# Nanobody substitutions against a PAS domain-containing protein

The target is a PAS domain-containing protein from Azospirillaceae.

Target sequence: MTSSQARPQTLVGTQVAGRDQAGSLVFDATCVAPLLGLKPEVFMEELKRGMVYQVHELGMEEDSGRTRVTFRYRARQSVLIVDALGFALHVG

Starting nanobody, numbered sequentially along the chain: ELQLVESGGGLVQAGGSLTVSCAASGDTSNVYSMGWSRQAPGKERELVAEIKRDGSTTYADTVKGRFTISRDNAKNTLYLQMNSLKPEDTAMYYCAAKEEVGGVKFFSHWGQGTQVTVSG

Predicted starting complex, target first:
């Protein structure tokens, strides 16, 4: 089963979001959509239809500057934790 | 599907100028804004300039006063005029589209990028 090929779970350490001029995180749908088994275009459509749920949670104390975002679509869920610059620290 | 193709990158001397272009094709009806991001090896991707549907623009502090974003709606083409270029502007420049849903913005589409190299 072991493979030398890169796998999607290796998003840790890559930049999956950036901050706009207002300080808001802007996620890259091309990174997030595959975690739910979706193409980016479908992800955006299902989000507009209210079929994708997202919850943002800011870190406190020792986790200050981090953001946890949970995306849910049907029976799938993915949790991202990003640092202040939008680099993925955890993908679940 | 929206497709974005950049062009116009190249090698330029420090202090020089360069314009990069992004040709958009396909459906733009859901686009909140278009913009330019750049990434040098080993560095974070930086949103450097953005133009919204209403024509308003924003710039990163690192490029304010030197870069100008503009759009030709008849040609579906986005431009970034870069003046007073510095070696630290060396990067791959990507055209990107943002969509907004429920007050949350996403980068939804990216071009393949065009390389800008500033020798100094």
């Amino acid at each position: 089963m072991t493979s030398s090929q890169a796998r999607p779970q290796t998003l840790v350490g890559t930049q999956v979001a950036g901050r706009d001029q207002a300080g808001s995180l802007v996620f890259d749908a091309t990174c997030v959509a595959p975690l739910l088994g979706l193409k980016p275009e479908v992800f955006m459509e299902e989000l507009k239809r209210g079929m994708v749920y997202q919850v943002h949670e800011l870190g406190m104390e020792e986790d200050s500057g981090r953001t946890r975002v949970t995306f849910r679509y049907r029976a799938r869920q993915s949790v991202l934790i990003v640092d202040a610059l939008g680099f993925a620290l955890h993908v679940g | 599907e929206l497709q974005l193709v950049e062009s116009g990158g190249g090698l330029v001397q420090a202090g020089g100028s360069l314009t990069v272009s992004c040709a958009a094709s396909g459906d733009t009806s859901n686009v909140y804004s278009m913009g330019w991001s750049r990434q040098a090896p080993g560095k974070e991707r930086e949103l450097v300039a953005e133009i919204k549907r209403d024509g308003s623009t924003t710039y990163a502090d690192t490029v304010k006063g030197r870069f100008t974003i503009s759009r030709d709606n008849a040609k579906n083409t986005l431009y970034l005029q870069m003046n007073s270029l510095k070696p630290e502007d060396t990067a791959m420049y990507y055209c990107a589209a943002k969509e907004e849903v429920g007050g949350v913005k996403f980068f939804s589409h990216w071009g393949q990028g065009t390389q800008v190299t500033v020798s100094g």

None of these binders was made or assayed, so all structures and binding effects are computed predictions.

## Trial 1: Lys98His

The starting nanobody is the first parent, and its CDR3 residue Lys98 rests against target Val26. Substituting histidine is computed to be strongly unfavorable. The variant has no reliable bound structure, so its contacts are unknown. A rigid, polar ring may fit poorly where the aliphatic stem of lysine meets a valine.

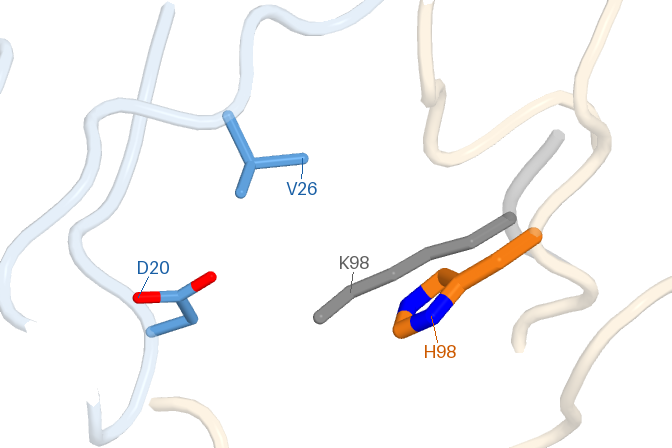
Lys98His overlaid on the parent's pose, with the old side chain in gray, the new one in orange and target Asp20 and Val26 in blue. Here and below, any dashes link polar atoms that lie close in one sampled model; the text goes by what most predictions agree on, which may be fewer bonds.

## Trial 2: Phe106Pro

Phe106 in CDR3 sits among target Phe27, Ala29, Phe43, Met44, Leu47 and Phe71. With proline in its place, the predicted effect is strongly negative, and the binder cannot be placed with confidence. Proline probably leaves this hydrophobic pocket largely empty while also constraining the loop's backbone.

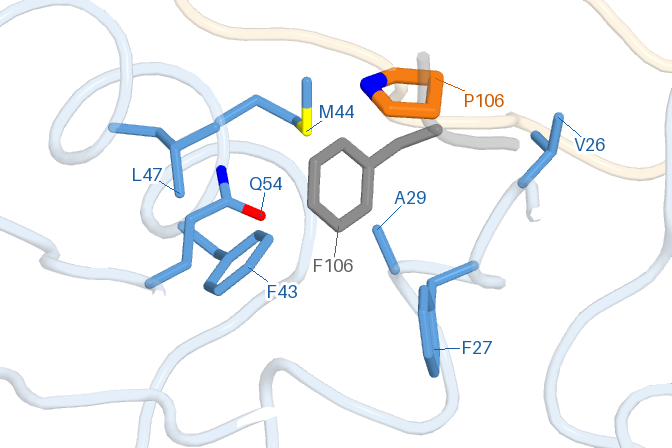
Phe106Pro overlaid on the parent's pose, with target residues including Phe27, Phe43, Met44 and Leu47.

## Trial 3: Val101Pro

Proline replaces CDR3 Val101, which lies against Leu47 and Lys48 on a target helix. The substitution is computed to be highly unfavorable, and no dependable complex emerges. Proline is close to valine in size, so its different shape, restricted backbone angles or missing amide hydrogen may be responsible.

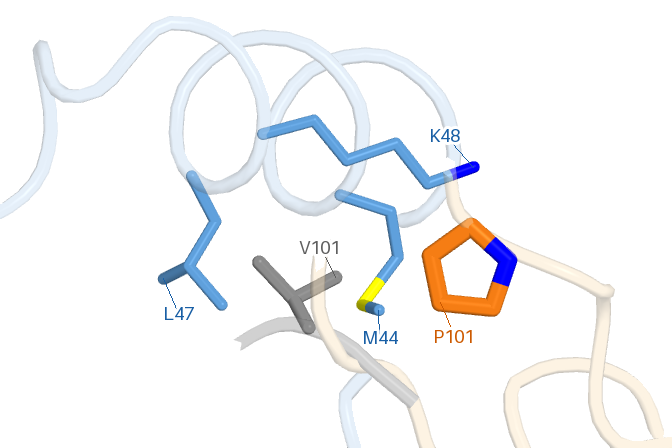
Val101Pro overlaid on the parent's pose, beside target Met44, Leu47 and Lys48.

## Trial 4: Val101Gly

Glycine at the same position removes the side chain that touches target Leu47 and Lys48. A large negative effect is predicted, again without a trustworthy pose. The likely costs are the lost nonpolar contact and a more flexible loop.

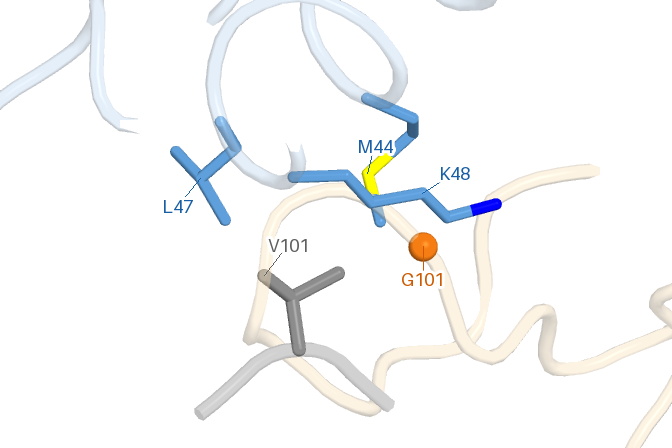
Val101Gly superimposed on the parent's pose, near target Met44, Leu47 and Lys48.

## Trial 5: Val101Glu

This trial exchanges binder Val101, next to target Leu47 and Lys48, for an acidic residue. It is computed to be very unfavorable and leaves the binding mode uncertain. Glutamate could in principle pair with the lysine, but a charge beside the leucine probably costs more than such a pair would return.

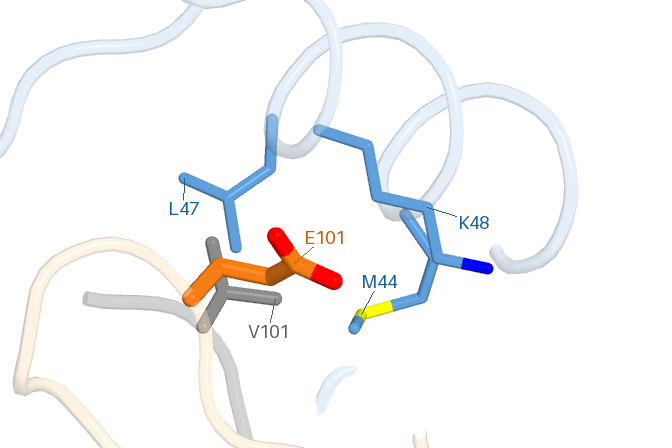
Val101Glu with target Met44, Leu47 and Lys48.

## Trial 6: Phe106Gly

Glycine takes away the ring that binder Phe106 inserts between target Phe27, Phe43, Leu47 and their neighbors. The predicted effect is negative. The binder adopts a different pose, in which Gly106 only grazes target Ala29 and Met44, suggesting that the ring anchors the parent's orientation. Because the pose changes, the milder penalty relative to proline says little about what the pocket tolerates.

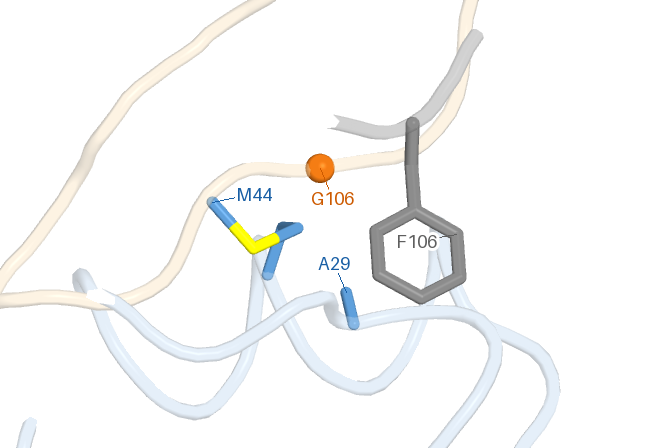
Phe106Gly with the parent overlaid on the variant's pose, near target Ala29 and Met44.

## Trial 7: Phe106Lys

Lysine replaces binder Phe106 in the same cluster of aromatic and aliphatic target residues. This is computed to be strongly unfavorable, and the parent remains the starting nanobody. No credible bound arrangement is found, plausibly because the pocket offers little to compensate for burying a charged amine.

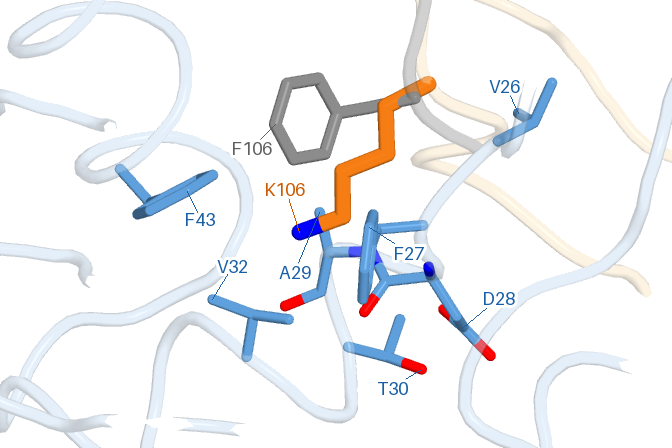
Phe106Lys overlaid on the parent's pose, with target residues including Phe27, Asp28, Ala29 and Phe43.

## Trial 8: Asn30Asp

Asn30 in CDR1 touches target Lys48 and forms a hydrogen bond with it. For aspartate, the predicted effect is large and positive, and this variant becomes the parent.

Asp30 keeps the contact and makes a salt bridge with target Lys48. The two side chains have nearly the same shape, so the gain likely comes from adding a complementary charge where the geometry already fits. Contacts also shift elsewhere: binder Lys98 forms a salt bridge with target Asp20, binder Val104 meets target His56, and binder Glu50 comes near the like charge of target Asp20.

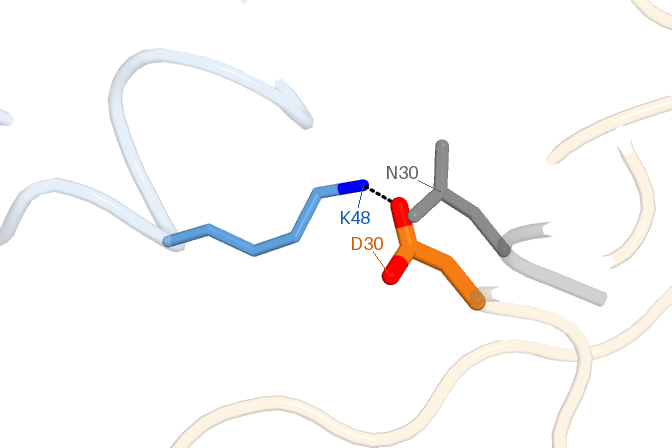
Asn30Asp with target Lys48.

## Trial 9: Glu99Tyr

In the new parent, CDR3 Glu99 contacts target Met44 and forms its own salt bridge with target Lys48. Tyrosine here is computed to be unfavorable. Tyr99 still touches the methionine but gives up the salt bridge, the probable cause of the decline. Binder Val104 also leaves target His56, and new contacts from binder Lys105 to target Ser24 and binder Phe106 to target Ala29 do not appear to compensate.

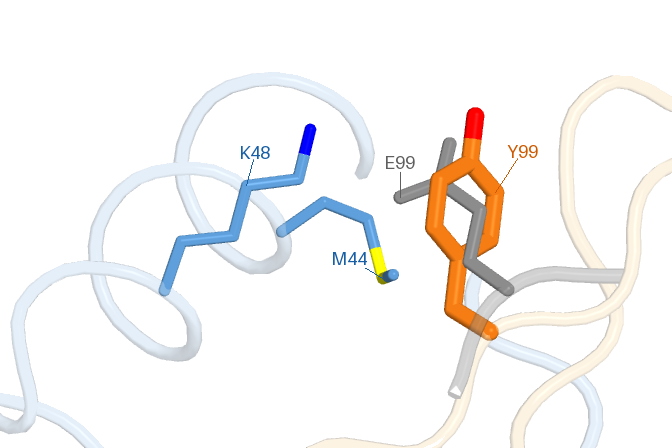
Glu99Tyr with target Met44 and Lys48.

## Trial 10: Phe107Tyr

Phe107 in CDR3 lies over target Val26, while its backbone hydrogen-bonds to the backbone of target Phe27 and Ala29. Adding the hydroxyl of tyrosine has a negative predicted effect. Tyr107 retains all these contacts, so they do not explain the result. Nearby, binder Lys105 loses its backbone hydrogen bond to target Phe27, which may mean that the hydroxyl nudges the loop out of alignment. Binder Glu50 also moves away from target Asp20.

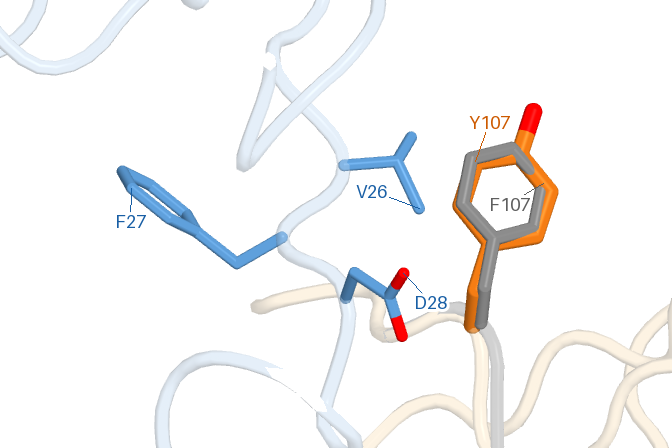
Phe107Tyr with target Val26, Phe27 and Asp28.

## Trial 11: Phe107Leu

Leucine replaces the ring of binder Phe107 over target Val26 with a smaller, branched group. The substitution is computed to be highly unfavorable. Leu107 keeps the backbone hydrogen bonds but touches target Asp28 instead of Val26. Framework residues Glu44, Arg45 and Leu47 lose their respective contacts with target Phe87, Gln15 and Asp20, while binder Glu1 gains one with target Glu41. The phenyl ring may therefore help set the angle of the whole nanobody.

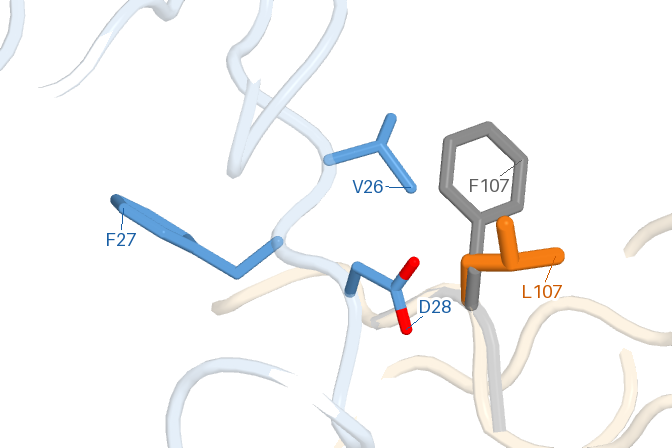
Phe107Leu beside target Val26, Phe27 and Asp28.

## Trial 12: Lys105Arg

CDR3 Lys105 forms a salt bridge with target Asp20, runs alongside target Val26 and shares a backbone hydrogen bond with target Phe27. With arginine, the predicted effect is strongly negative. Arg105 preserves only the salt bridge, and binder Val104 loses touch with target His56. Charge alone seems insufficient, and the broader guanidinium group may reach the aspartate only by pulling the loop off the target strand.

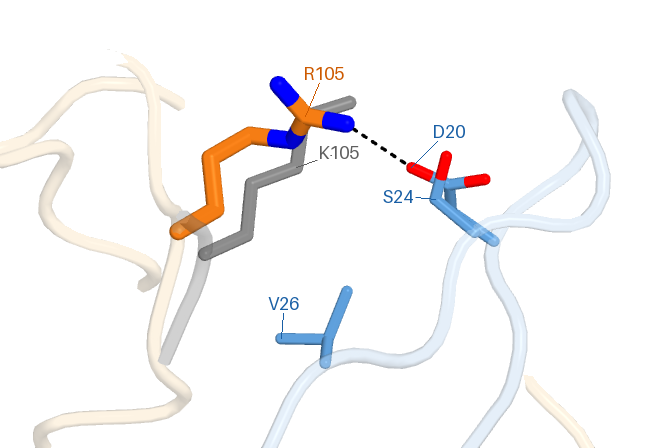
Lys105Arg with target Asp20, Ser24 and Val26.

## Trial 13: Glu99Trp

Tryptophan replaces binder Glu99, which touches target Met44 and pairs with target Lys48. This is computed to be very unfavorable. Trp99 contacts both residues but cannot form the salt bridge. Among other shifts, binder Asp30 no longer sits snugly against target Lys48, and binder Val104 leaves target His56. Both aromatic substitutions point to a need for negative charge here, and the bulkier indole may also crowd Asp30.

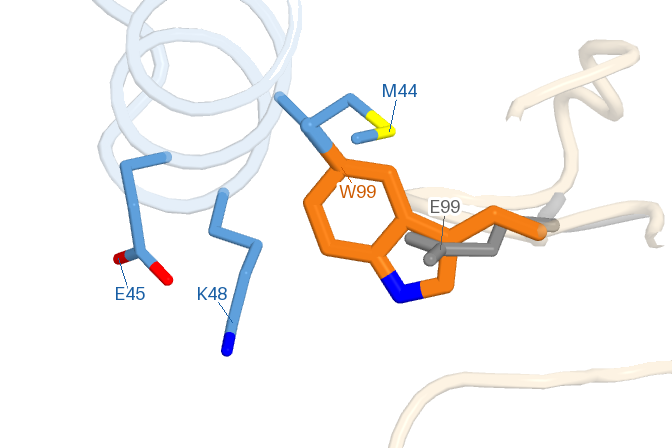
Glu99Trp with target Met44, Glu45 and Lys48.

## Trial 14: Val101Leu

Leucine lengthens binder Val101 by one carbon where it meets target Leu47 and Lys48. The predicted effect is large and negative. Leu101 touches the same residues, and the loss of contact between binder Val104 and target His56 hardly explains so large a penalty. Taken with proline, glycine and glutamate, the result suggests that valine's compact, beta-branched shape helps hold the loop in position.

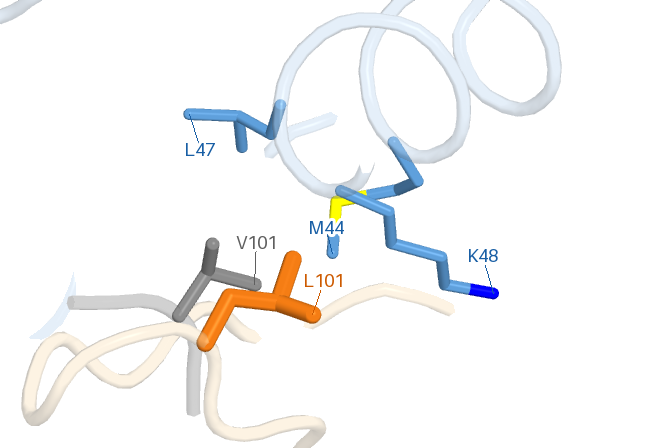
Val101Leu beside target Met44, Leu47 and Lys48.

## Trial 15: Phe106Leu

In the current parent, Phe106 contacts target Phe27, Phe43, Met44, Leu47 and Phe71. Replacing it with leucine is computed to be unfavorable. Leu106 touches target Phe27, Ala29 and Phe43 but falls short of Met44, Leu47 and Phe71, so it probably has suitable chemistry with too little reach. The salt bridge from binder Lys98 to target Asp20 also disappears, as does the contact of binder Val104 with target Gln54.

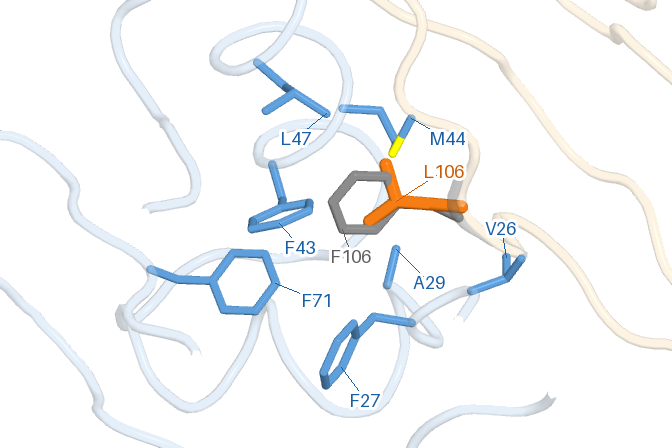
Phe106Leu with target residues including Phe27, Phe43, Met44, Leu47 and Phe71.

## Trial 16: Lys98Ile

Binder Lys98 now both touches target Val26 and forms a salt bridge with target Asp20. Isoleucine in its place has a positive predicted effect, and the substitution is carried forward.

Ile98 gives up the salt bridge and stays against target Val26. Elsewhere, binder Leu47 gains a backbone hydrogen bond to target Gln21, binder Val104 reaches target Phe27, and binder Phe107 reaches target Asp28. An aliphatic surface seems to matter more here than charge, which also fits the histidine result. The salt bridge may be dispensable because binder Lys105 still pairs with target Asp20.

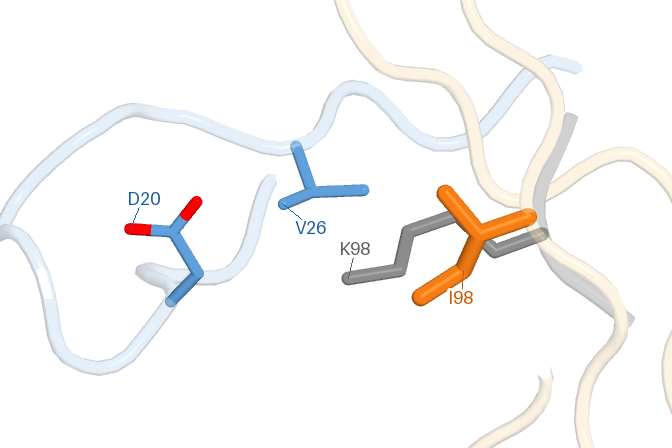
Lys98Ile with target Asp20 and Val26.

## Asn30Asp + Lys98Ile

The best design of the series carries Asn30Asp + Lys98Ile. Together they are computed to be strongly favorable relative to the starting nanobody, and the interface is predicted with confidence.

Final sequence: ELQLVESGGGLVQAGGSLTVSCAASGDTSDVYSMGWSRQAPGKERELVAEIKRDGSTTYADTVKGRFTISRDNAKNTLYLQMNSLKPEDTAMYYCAAIEEVGGVKFFSHWGQGTQVTVSG

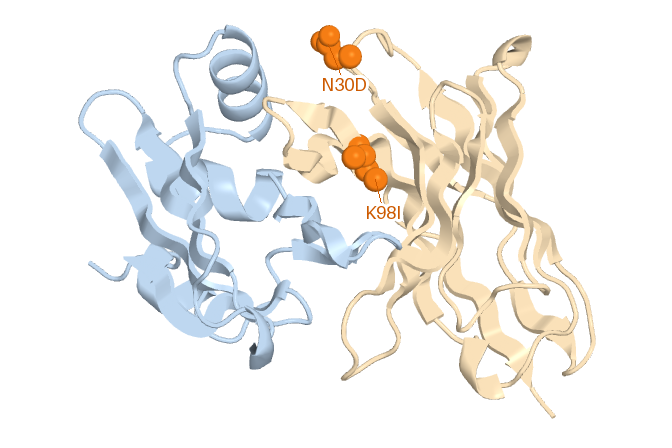
The whole final complex, with the target in pale blue, the binder in pale orange and the side chains of Asn30Asp + Lys98Ile as orange spheres.

## What the predictions favor against this target

The modelled interface rests mainly on CDR3. The predictions favor phenylalanine at binder position 106, filling the pocket formed by target Phe27, Phe43, Met44, Leu47 and Phe71. On either side, they favor Lys105 and Phe107, whose backbones pair with target Phe27 and whose side chains lie against target Val26, with the lysine also reaching target Asp20. Binder position 98 meets the same valine and does best with isoleucine among the residues tried.

At the target helix, the predictions favor acidic side chains at binder positions 30 and 99, both paired with target Lys48, and a compact valine at 101 against target Leu47 and Lys48. Framework Arg45 and Trp110 add polar contacts with target Asp28, although no trial tests their importance.

The substitutions to avoid, on these predictions, are smaller or charged residues at binder position 106, aromatic residues at 99, histidine at 98, and proline, glycine or glutamate at 101. Even the conservative Val101Leu, Lys105Arg, Phe107Tyr and Phe107Leu are computed to be unfavorable, which suggests that this site demands the exact side-chain shape as well as matching charge and hydrophobicity.